# A nanobody against a restriction enzyme subunit

Our target is subunit M of a type I restriction endonuclease from Methylophilaceae, possibly just one domain of it. The site spans helices, strands and loops, mixing acidic side chains with aromatic and basic ones.

Here is the target: MITATLKEHCDAHQLNITPFIDQYAYKQWGELSLDDIAANNDELNEVAGHVLGKYNLPTGEDIYIETSWSDVERYTVVMFCGER

And here is our starting nanobody: QVQLVETGGGLVQAGGSLRLSCATSGFIFRLRSMGWYRQAPGKERELVASITAGGKTRYADSVKGRFTISRDNAKNTISLEMNSLKPDDTAVYYCNIIRRGSYDYDNWGQGTQVTVSS

The two are predicted to dock like this:
């Protein structure tokens, strides 16, 4: 899932976020802090694990890719960092 | 809606022990990684111990071997057993859902004061 605001931005600037999604899928977390890298390491093998990636768009903004758990459903969201 | 209530702090002599407790509500506790943070005067709040939903624990180097985090999913609580306390452990202690990223929601309880005298 991608937020409406980020999708509008990417369409307007003809940005493709697939390379960031691919990095995330291969556990390349991008520009995370050391604390978030350590938290990802704790969470990777958990059924309810909370995993995060941070990336910089060519237009200069930072985005998150975040996988978490809501109720009974695991979800992944791509969003501007300020939308979180 | 998220509520976090810390208890168990107090004044203790160096080498002593304390057990902190955190009562939680307003979220699905069993699905969330939880942590204890502390903040000394003039310093930033820091993560001291964490426990995942599956029970995996991690500790800051300054407290390894002295502190033990645990969780009770039936009571929606986490605890911090603190042994061999040092004056440097003096701080307000807070529990929370593990904070992720450079920005997150601001759901802190009042905390519980731990003061370790020499």
């Amino acid at each position: 899932m991608i937020t409406a605001t980020l999708k509008e931005h990417c369409d307007a600037h003809q940005l493709n976020i697939t390379p960031f999604i691919d990095q995330y899928a291969y556990k390349q977390w991008g520009e995370l802090s050391l604390d978030d890298i350590a938290a990802n390491n704790d969470e990777l093998n958990e059924v309810a694990g909370h995993v995060l990636g941070k990336y910089n768009l060519p237009t200069g903004e930072d985005i998150y890719i975040e996988t978490s758990w809501s109720d009974v459903e695991r979800y992944t969201v791509v969003m501007f960092c300020g939308e979180r | 809606q998220v509520q976090l209530v810390e208890t168990g702090g107090g004044l203790v002599q160096a080498g002593g022990s304390l057990r902190l407790s955190c009562a939680t509500s307003g979220f699905i506790f069993r699905l969330r990684s939880m942590g204890w943070y502390r903040q000394a005067p003039g310093k930033e709040r820091e993560l001291v111990a964490s426990i995942t939903a599956g029970g995996k624990t991690r500790y800051a180097d300054s407290v390894k071997g002295r502190f033990t985090i645990s969780r009770d999913n039936a009571k929606n609580t986490i605890s911090l057993e603190m042994n061999s306390l040092k004056p440097d452990d003096t701080a307000v202690y807070y529990c929370n859902i593990i904070r992720r990223g450079s920005y997150d929601y601001d759901n802190w309880g009042q905390g519980t004061q731990v003061t370790v005298s020499s």

Numbering runs sequentially along each chain, without an antibody scheme. Every structure and binding outcome here is computed, with no measurement behind it.

At the outset, the binder's CDR1 lies against target Trp69 and Asp71, CDR2 meets target Asp42 and Glu46, and CDR3 reaches target Asp36, Tyr64 and Arg84. Each design makes three replacements in the best binder so far, which we call the parent.

## Around the CDR3 loop

We begin with Ile28 to His, Gly101 to Glu and Asp104 to Gln, which appear to impair predicted binding. Binder Glu101 gains a salt bridge to target Lys54, but binder Arg100 loses its bonds to target Asp36, and His28 gives up the packing on target Asp71. The long glutamate may be unsettling its neighbors.

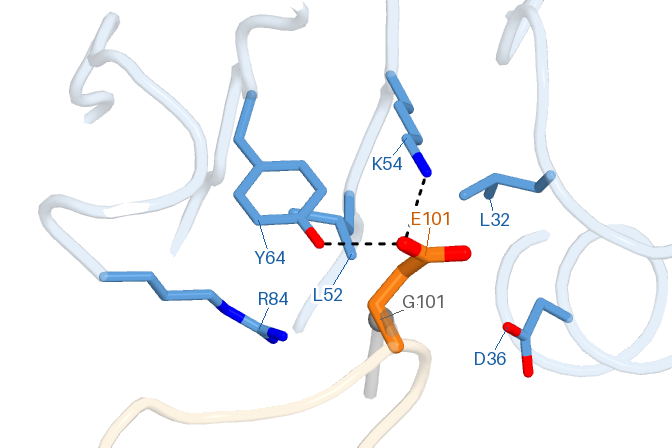
Gly101 to Glu, with the old residue gray, the new orange, and target residues, including Asp36, Lys54 and Tyr64, blue. In every panel, a dashed line is a polar contact in that particular model; the description keeps to bonds found in a majority of the models.

With Ile28 to Arg, Arg99 to His and Arg100 to Gln introduced, predicted affinity falls sharply. No reliable pose emerges, so we reason from the parent. There, binder Arg100 pairs with target Asp36, hydrogen-bonds to Asn40 and lies against Ala39, His50 and Leu52. A shorter, neutral glutamine probably cannot do all that.

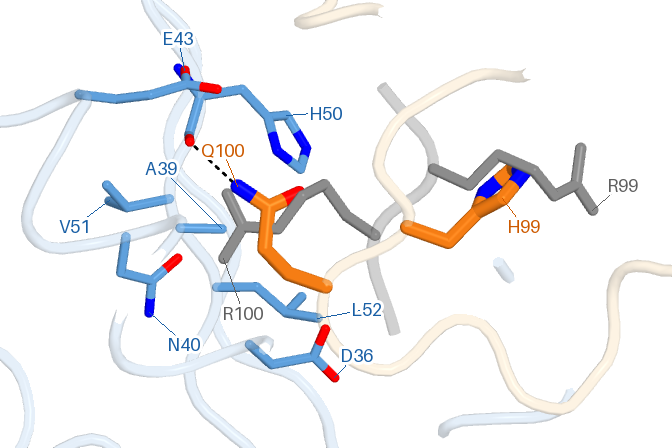
Arg100 to Gln and Arg99 to His, near target Asp36, Asn40 and His50.

Given Gly54 to His, Arg58 to Leu and Arg100 to Leu, affinity is expected to decrease greatly. The binder's placement is uncertain, but leucines cannot make the arginines' salt bridges to target Asp42 and Asp36.

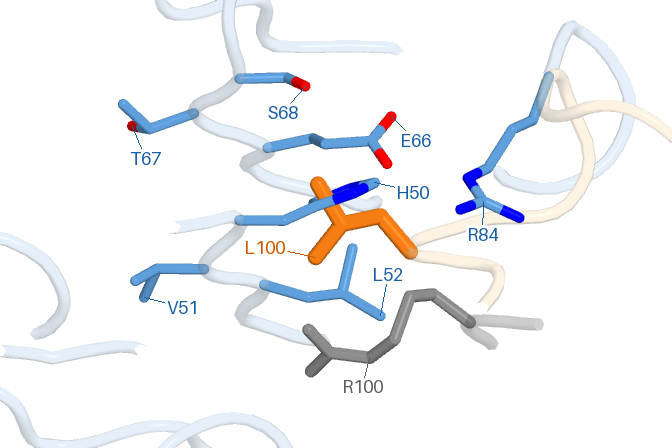
Arg100 to Leu, laid onto the parent's pose, near target His50, Leu52 and Glu66.

Next we model Ser33 to Thr, Arg100 to Leu and Asp104 to Asn, and predicted binding suffers badly. Again there is no dependable pose. Threonine could in principle keep serine's hydrogen bond to target Glu43, so suspicion falls on the recurring loss of binder Arg100.

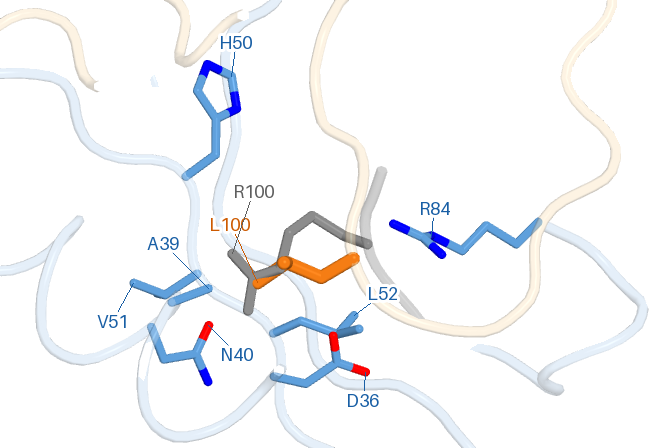
Arg100 to Leu, near target Asp36, Asn40 and His50.

With Ile28 to Phe, Arg32 to Pro and Ser102 to Ile, computed affinity drops steeply. The complex is unresolved. Isoleucine lacks the hydroxyl that binder Ser102 offers target Tyr64, and proline may distort CDR1.

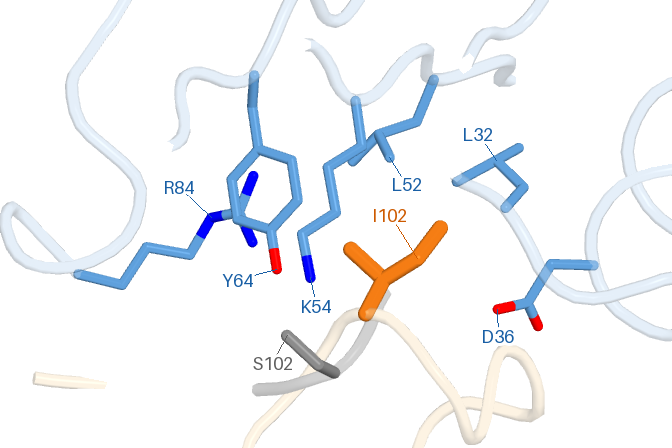
Ser102 to Ile, near target Lys54, Tyr64 and Arg84.

If we take Gly101 to Asp, Tyr103 to Arg and Tyr105 to Asp, affinity is expected to increase greatly. Binder Asp101 forms a salt bridge with target Lys54 and a hydrogen bond with Tyr64, while its backbone bonds to target Asp36, Tyr64 and Arg84. Binder Arg103 rests on target Tyr64 and Cys81; binder Asp105 only grazes the surface. This network may outweigh the like charges that Asp101 and Arg103 meet in target Asp36 and Arg84.

The pose also shifts: binder Thr52 lets go, Ile28 moves onto target Tyr75, and binder Arg30 pairs with target Glu73. This design becomes the parent.

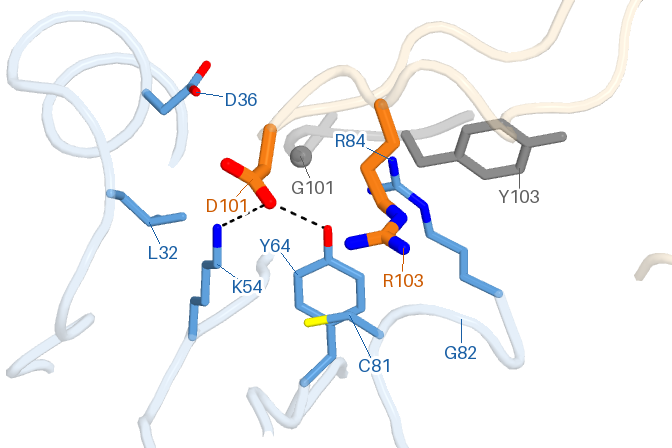
Gly101 to Asp and Tyr103 to Arg, near target Lys54, Tyr64, Cys81 and Arg84.

## CDR1 and CDR3 together

Now we model Leu31 to Met, Arg100 to Ser and Asp101 to Leu, which appear to impair predicted binding severely. No convincing pose forms. The parent's salt bridges from binder Arg100 to target Glu43, and binder Asp101 to target Lys54, both become impossible, a plausible cause.

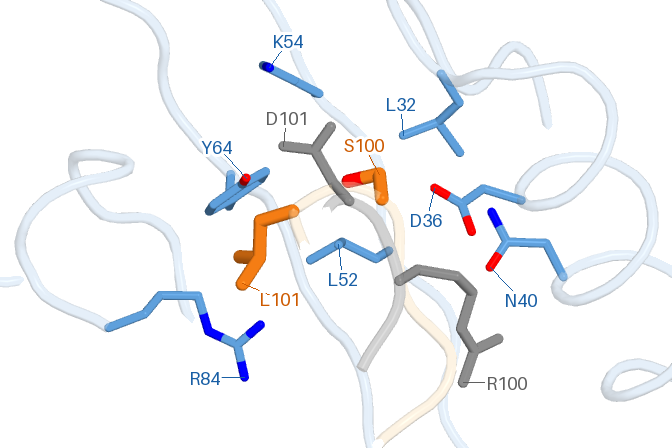
Asp101 to Leu and Arg100 to Ser, near target Asp36, Asn40 and Lys54.

With Leu31 to Asn, Arg103 to Met and Asp106 to Ala, predicted affinity falls. Binder Leu31 nestles among target Ser68, Trp69, Ser70, Glu73 and Tyr75, a patch the polar asparagine largely leaves. Binder Met103 and Ala106 hold no lasting contact, although binder Asp105 takes over Asp106's salt bridge to target Arg84, perhaps softening the loss.

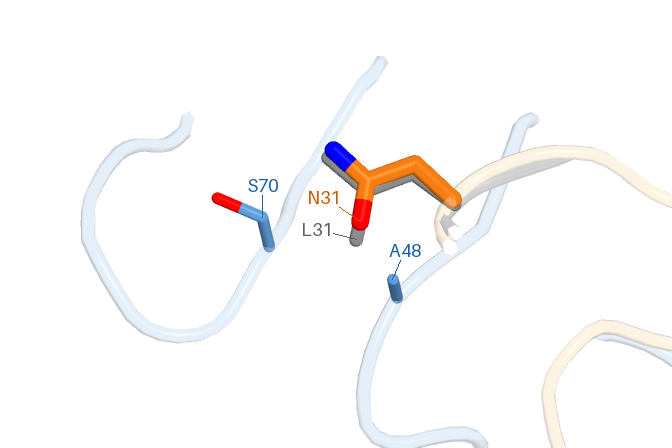
Leu31 to Asn, with the parent laid onto the new pose, near target Ala48 and Ser70.

Given Leu31 to Met, Arg32 to Lys and Asp105 to Trp, we expect much lower affinity. Methionine keeps most of leucine's packing, but lysine loses arginine's hydrogen bond and packing with target His50, which may need the flat guanidinium group. Binder Ile28 and Arg103 also leave their target tyrosines, and new CDR2 contacts apparently cannot compensate.

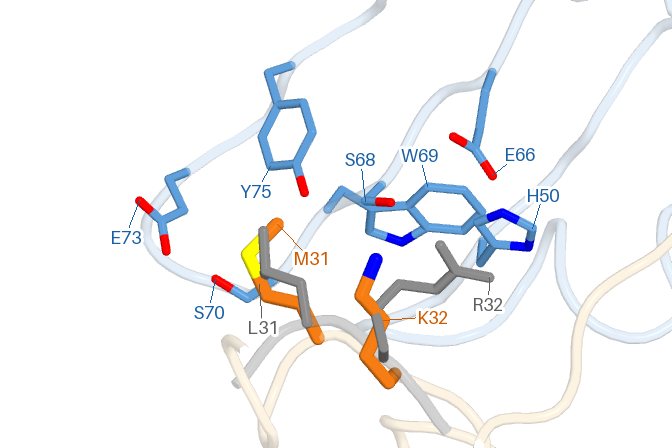
Leu31 to Met and Arg32 to Lys, near target His50, Trp69 and Tyr75.

Here we model Arg99 to Asp, Asp101 to Asn and Ser102 to Glu, and predicted binding is far weaker. Without a trustworthy pose, we can only infer why. Asparagine keeps aspartate's size but lacks the charge for target Lys54, and the new acids may repel this acidic site.

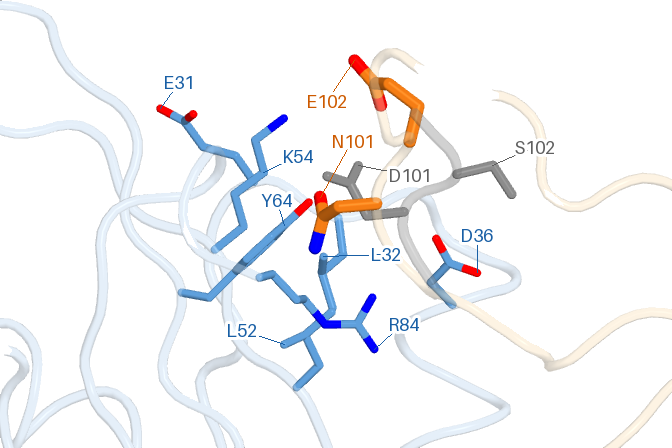
Asp101 to Asn and Ser102 to Glu, near target Glu31, Asp36 and Lys54.

With Leu31 to Val, Asp101 to Thr and Asp106 to Asn, computed affinity plunges. The binder cannot be placed with confidence. Neutralizing both aspartates removes the partners of target Lys54 and Arg84, and valine may be too short for leucine's patch.

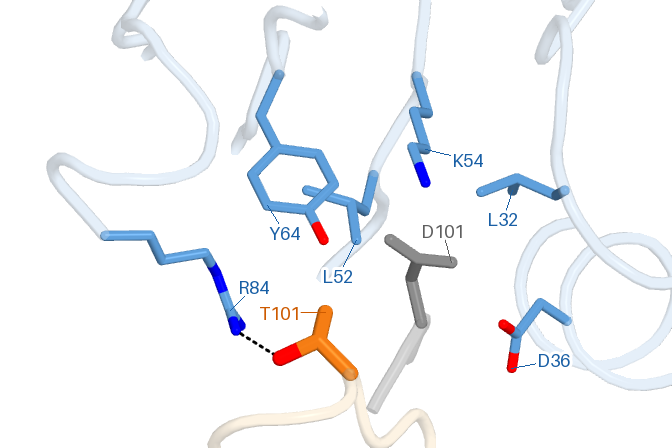
Asp101 to Thr, near target Lys54, Tyr64 and Arg84.

## CDR2 and the base of CDR3

If we take Thr52 to Ser, Gly54 to Ser and Arg99 to Gln, affinity is expected to increase. Binder Arg99 sits against target Arg84, positive beside positive. Glutamine keeps that packing without the charge, which probably relieves repulsion. Binder Ser52 has no lasting contact and Ser54 only brushes target Glu46, though either might contribute. All three carry forward into the new parent.

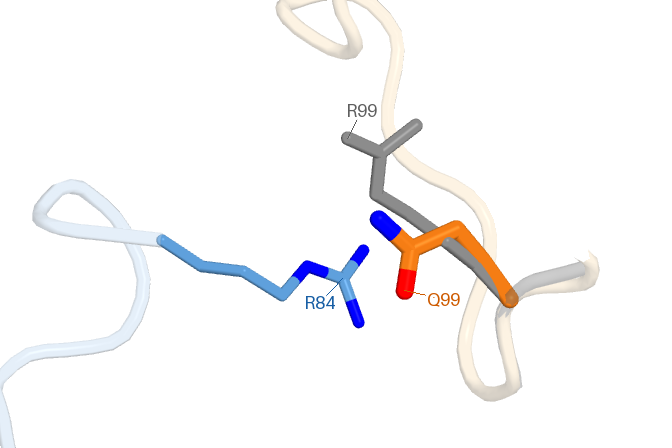
Arg99 to Gln, beside target Arg84.

## Across the target's strands and helices

We next model Leu31 to Tyr, Arg32 to Leu and Asp101 to Ser, and predicted binding deteriorates greatly. The pose is undetermined. Tyrosine may crowd its patch, leucine's side chain cannot hydrogen-bond to target His50, and serine offers target Lys54 no charge.

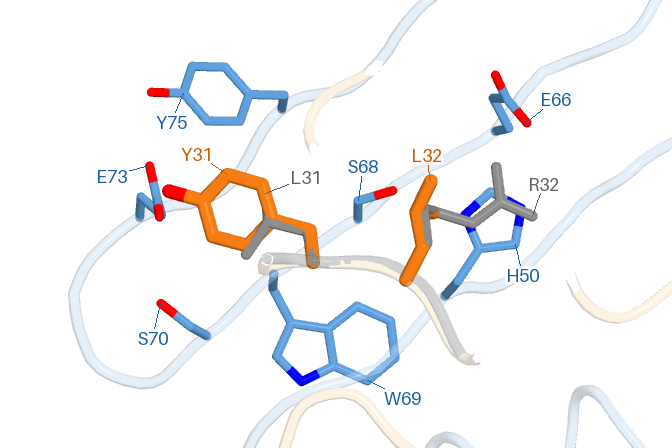
Leu31 to Tyr and Arg32 to Leu, laid onto the parent's pose, near target His50, Trp69 and Tyr75.

With Arg30 to Tyr, Arg32 to Lys and Ser33 to Lys, predicted affinity falls a long way. Binder Tyr30 trades a salt bridge with target Glu73 for a hydrogen bond and packing. Binder Lys32 leaves target His50 to pair with Glu66, binder Lys33 finds no partner, and CDR3 loses contacts with target Tyr64. The new salt bridge seems a poor exchange.

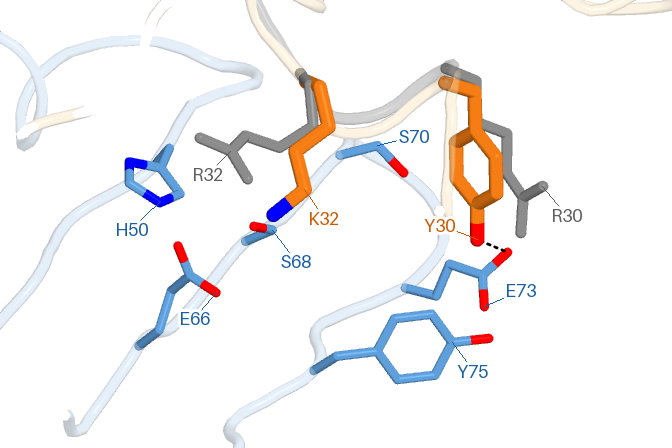
Arg30 to Tyr and Arg32 to Lys, near target His50, Glu66 and Glu73.

Given Ser54 to Asp, Arg100 to Ser and Arg103 to Leu, we expect a large decrease in affinity. No clear pose results. Serine probably cannot span arginine's contacts with target Asn40, His50 and Leu52, and binder Asp54 may put an acid beside target Glu46.

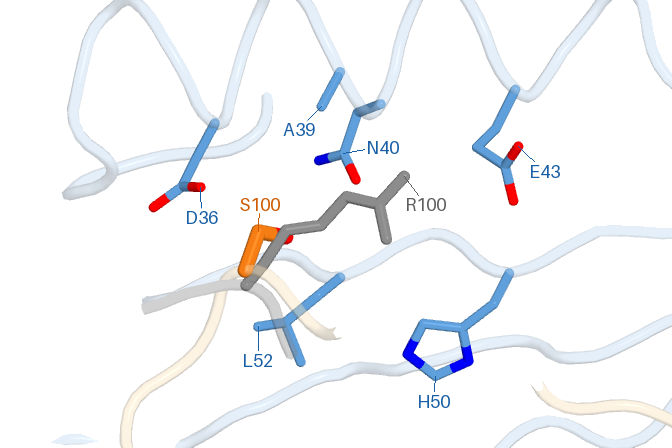
Arg100 to Ser, laid onto the parent's pose, near target Asn40, His50 and Leu52.

Now we model Leu31 to Ala, Ser33 to Met and Ser102 to Gly, which appear to weaken predicted binding drastically. Alanine only skims the target, and the pose shifts. Binder Arg30 loses target Glu73, and binder Gln99 and Arg100 lose contacts with target Arg84, although binder Arg103 gains a salt bridge to target Glu66. Leucine's bulk may help set the whole orientation.

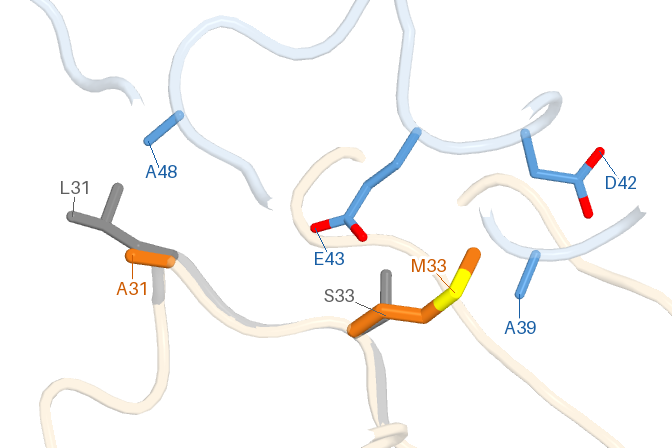
Leu31 to Ala and Ser33 to Met, with the parent laid onto the new pose, near target Ala39, Glu43 and Ala48.

With Gln99 to Arg, Asp101 to Glu and Ser102 to Thr, computed affinity falls sharply. Binder Glu101 still pairs with target Lys54, but its backbone no longer bonds to target Tyr64 or Arg84. Binder Arg32 also loses its hydrogen bond to target His50. One extra methylene may displace the loop, though the restored arginine or the threonine could share the blame.

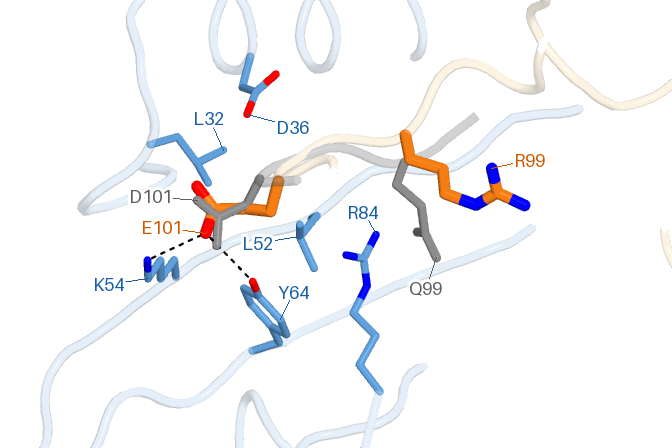
Asp101 to Glu and Gln99 to Arg, near target Lys54, Tyr64 and Arg84.

## The whole interface

The best design combines Gly101 to Asp, Tyr103 to Arg and Tyr105 to Asp with Thr52 to Ser, Gly54 to Ser and Arg99 to Gln. It is predicted to bind far better than the start, with a confidently modeled interface.

Here is its sequence: QVQLVETGGGLVQAGGSLRLSCATSGFIFRLRSMGWYRQAPGKERELVASISASGKTRYADSVKGRFTISRDNAKNTISLEMNSLKPDDTAVYYCNIIQRDSRDDDNWGQGTQVTVSS

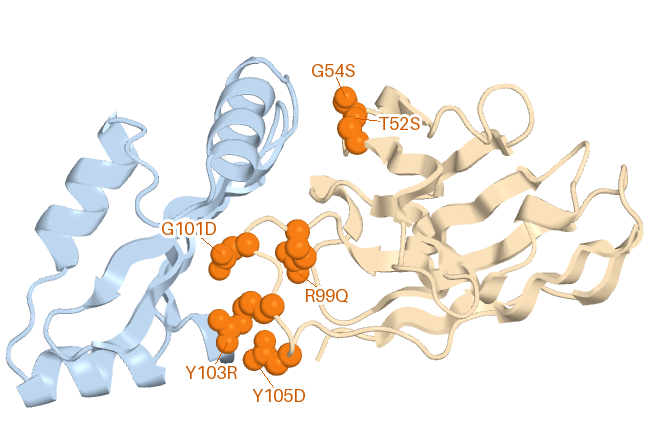
The final complex, with the target pale blue, the binder pale orange, and side chains that differ from the start as orange spheres.

So what does this target want? No replacement is tested alone, so we are reading patterns. In CDR3, the predictions favor a long, hydrogen-bonding arginine at 100, reaching target Asn40 and His50, beside a short acid at 101 for target Lys54 and Tyr64. Binder Arg103 adds packing on that tyrosine, while target Arg84 seems to suit a neutral Gln99 and an acidic Asp106 on the binder.

In CDR1, they favor arginine at 30 for target Glu73, leucine at 31 against target Tyr75, and arginine at 32 for target His50. CDR2 makes little contact, chiefly binder Ala53 against target Ala48, and accepts serines at 52 and 54.

The predictions argue against shortening Arg100, neutralizing Asp101 or resizing Leu31. Even aspartate to glutamate at 101 and arginine to lysine at 32 appear only in designs with weaker predicted binding, so length and shape seem to matter here along with charge.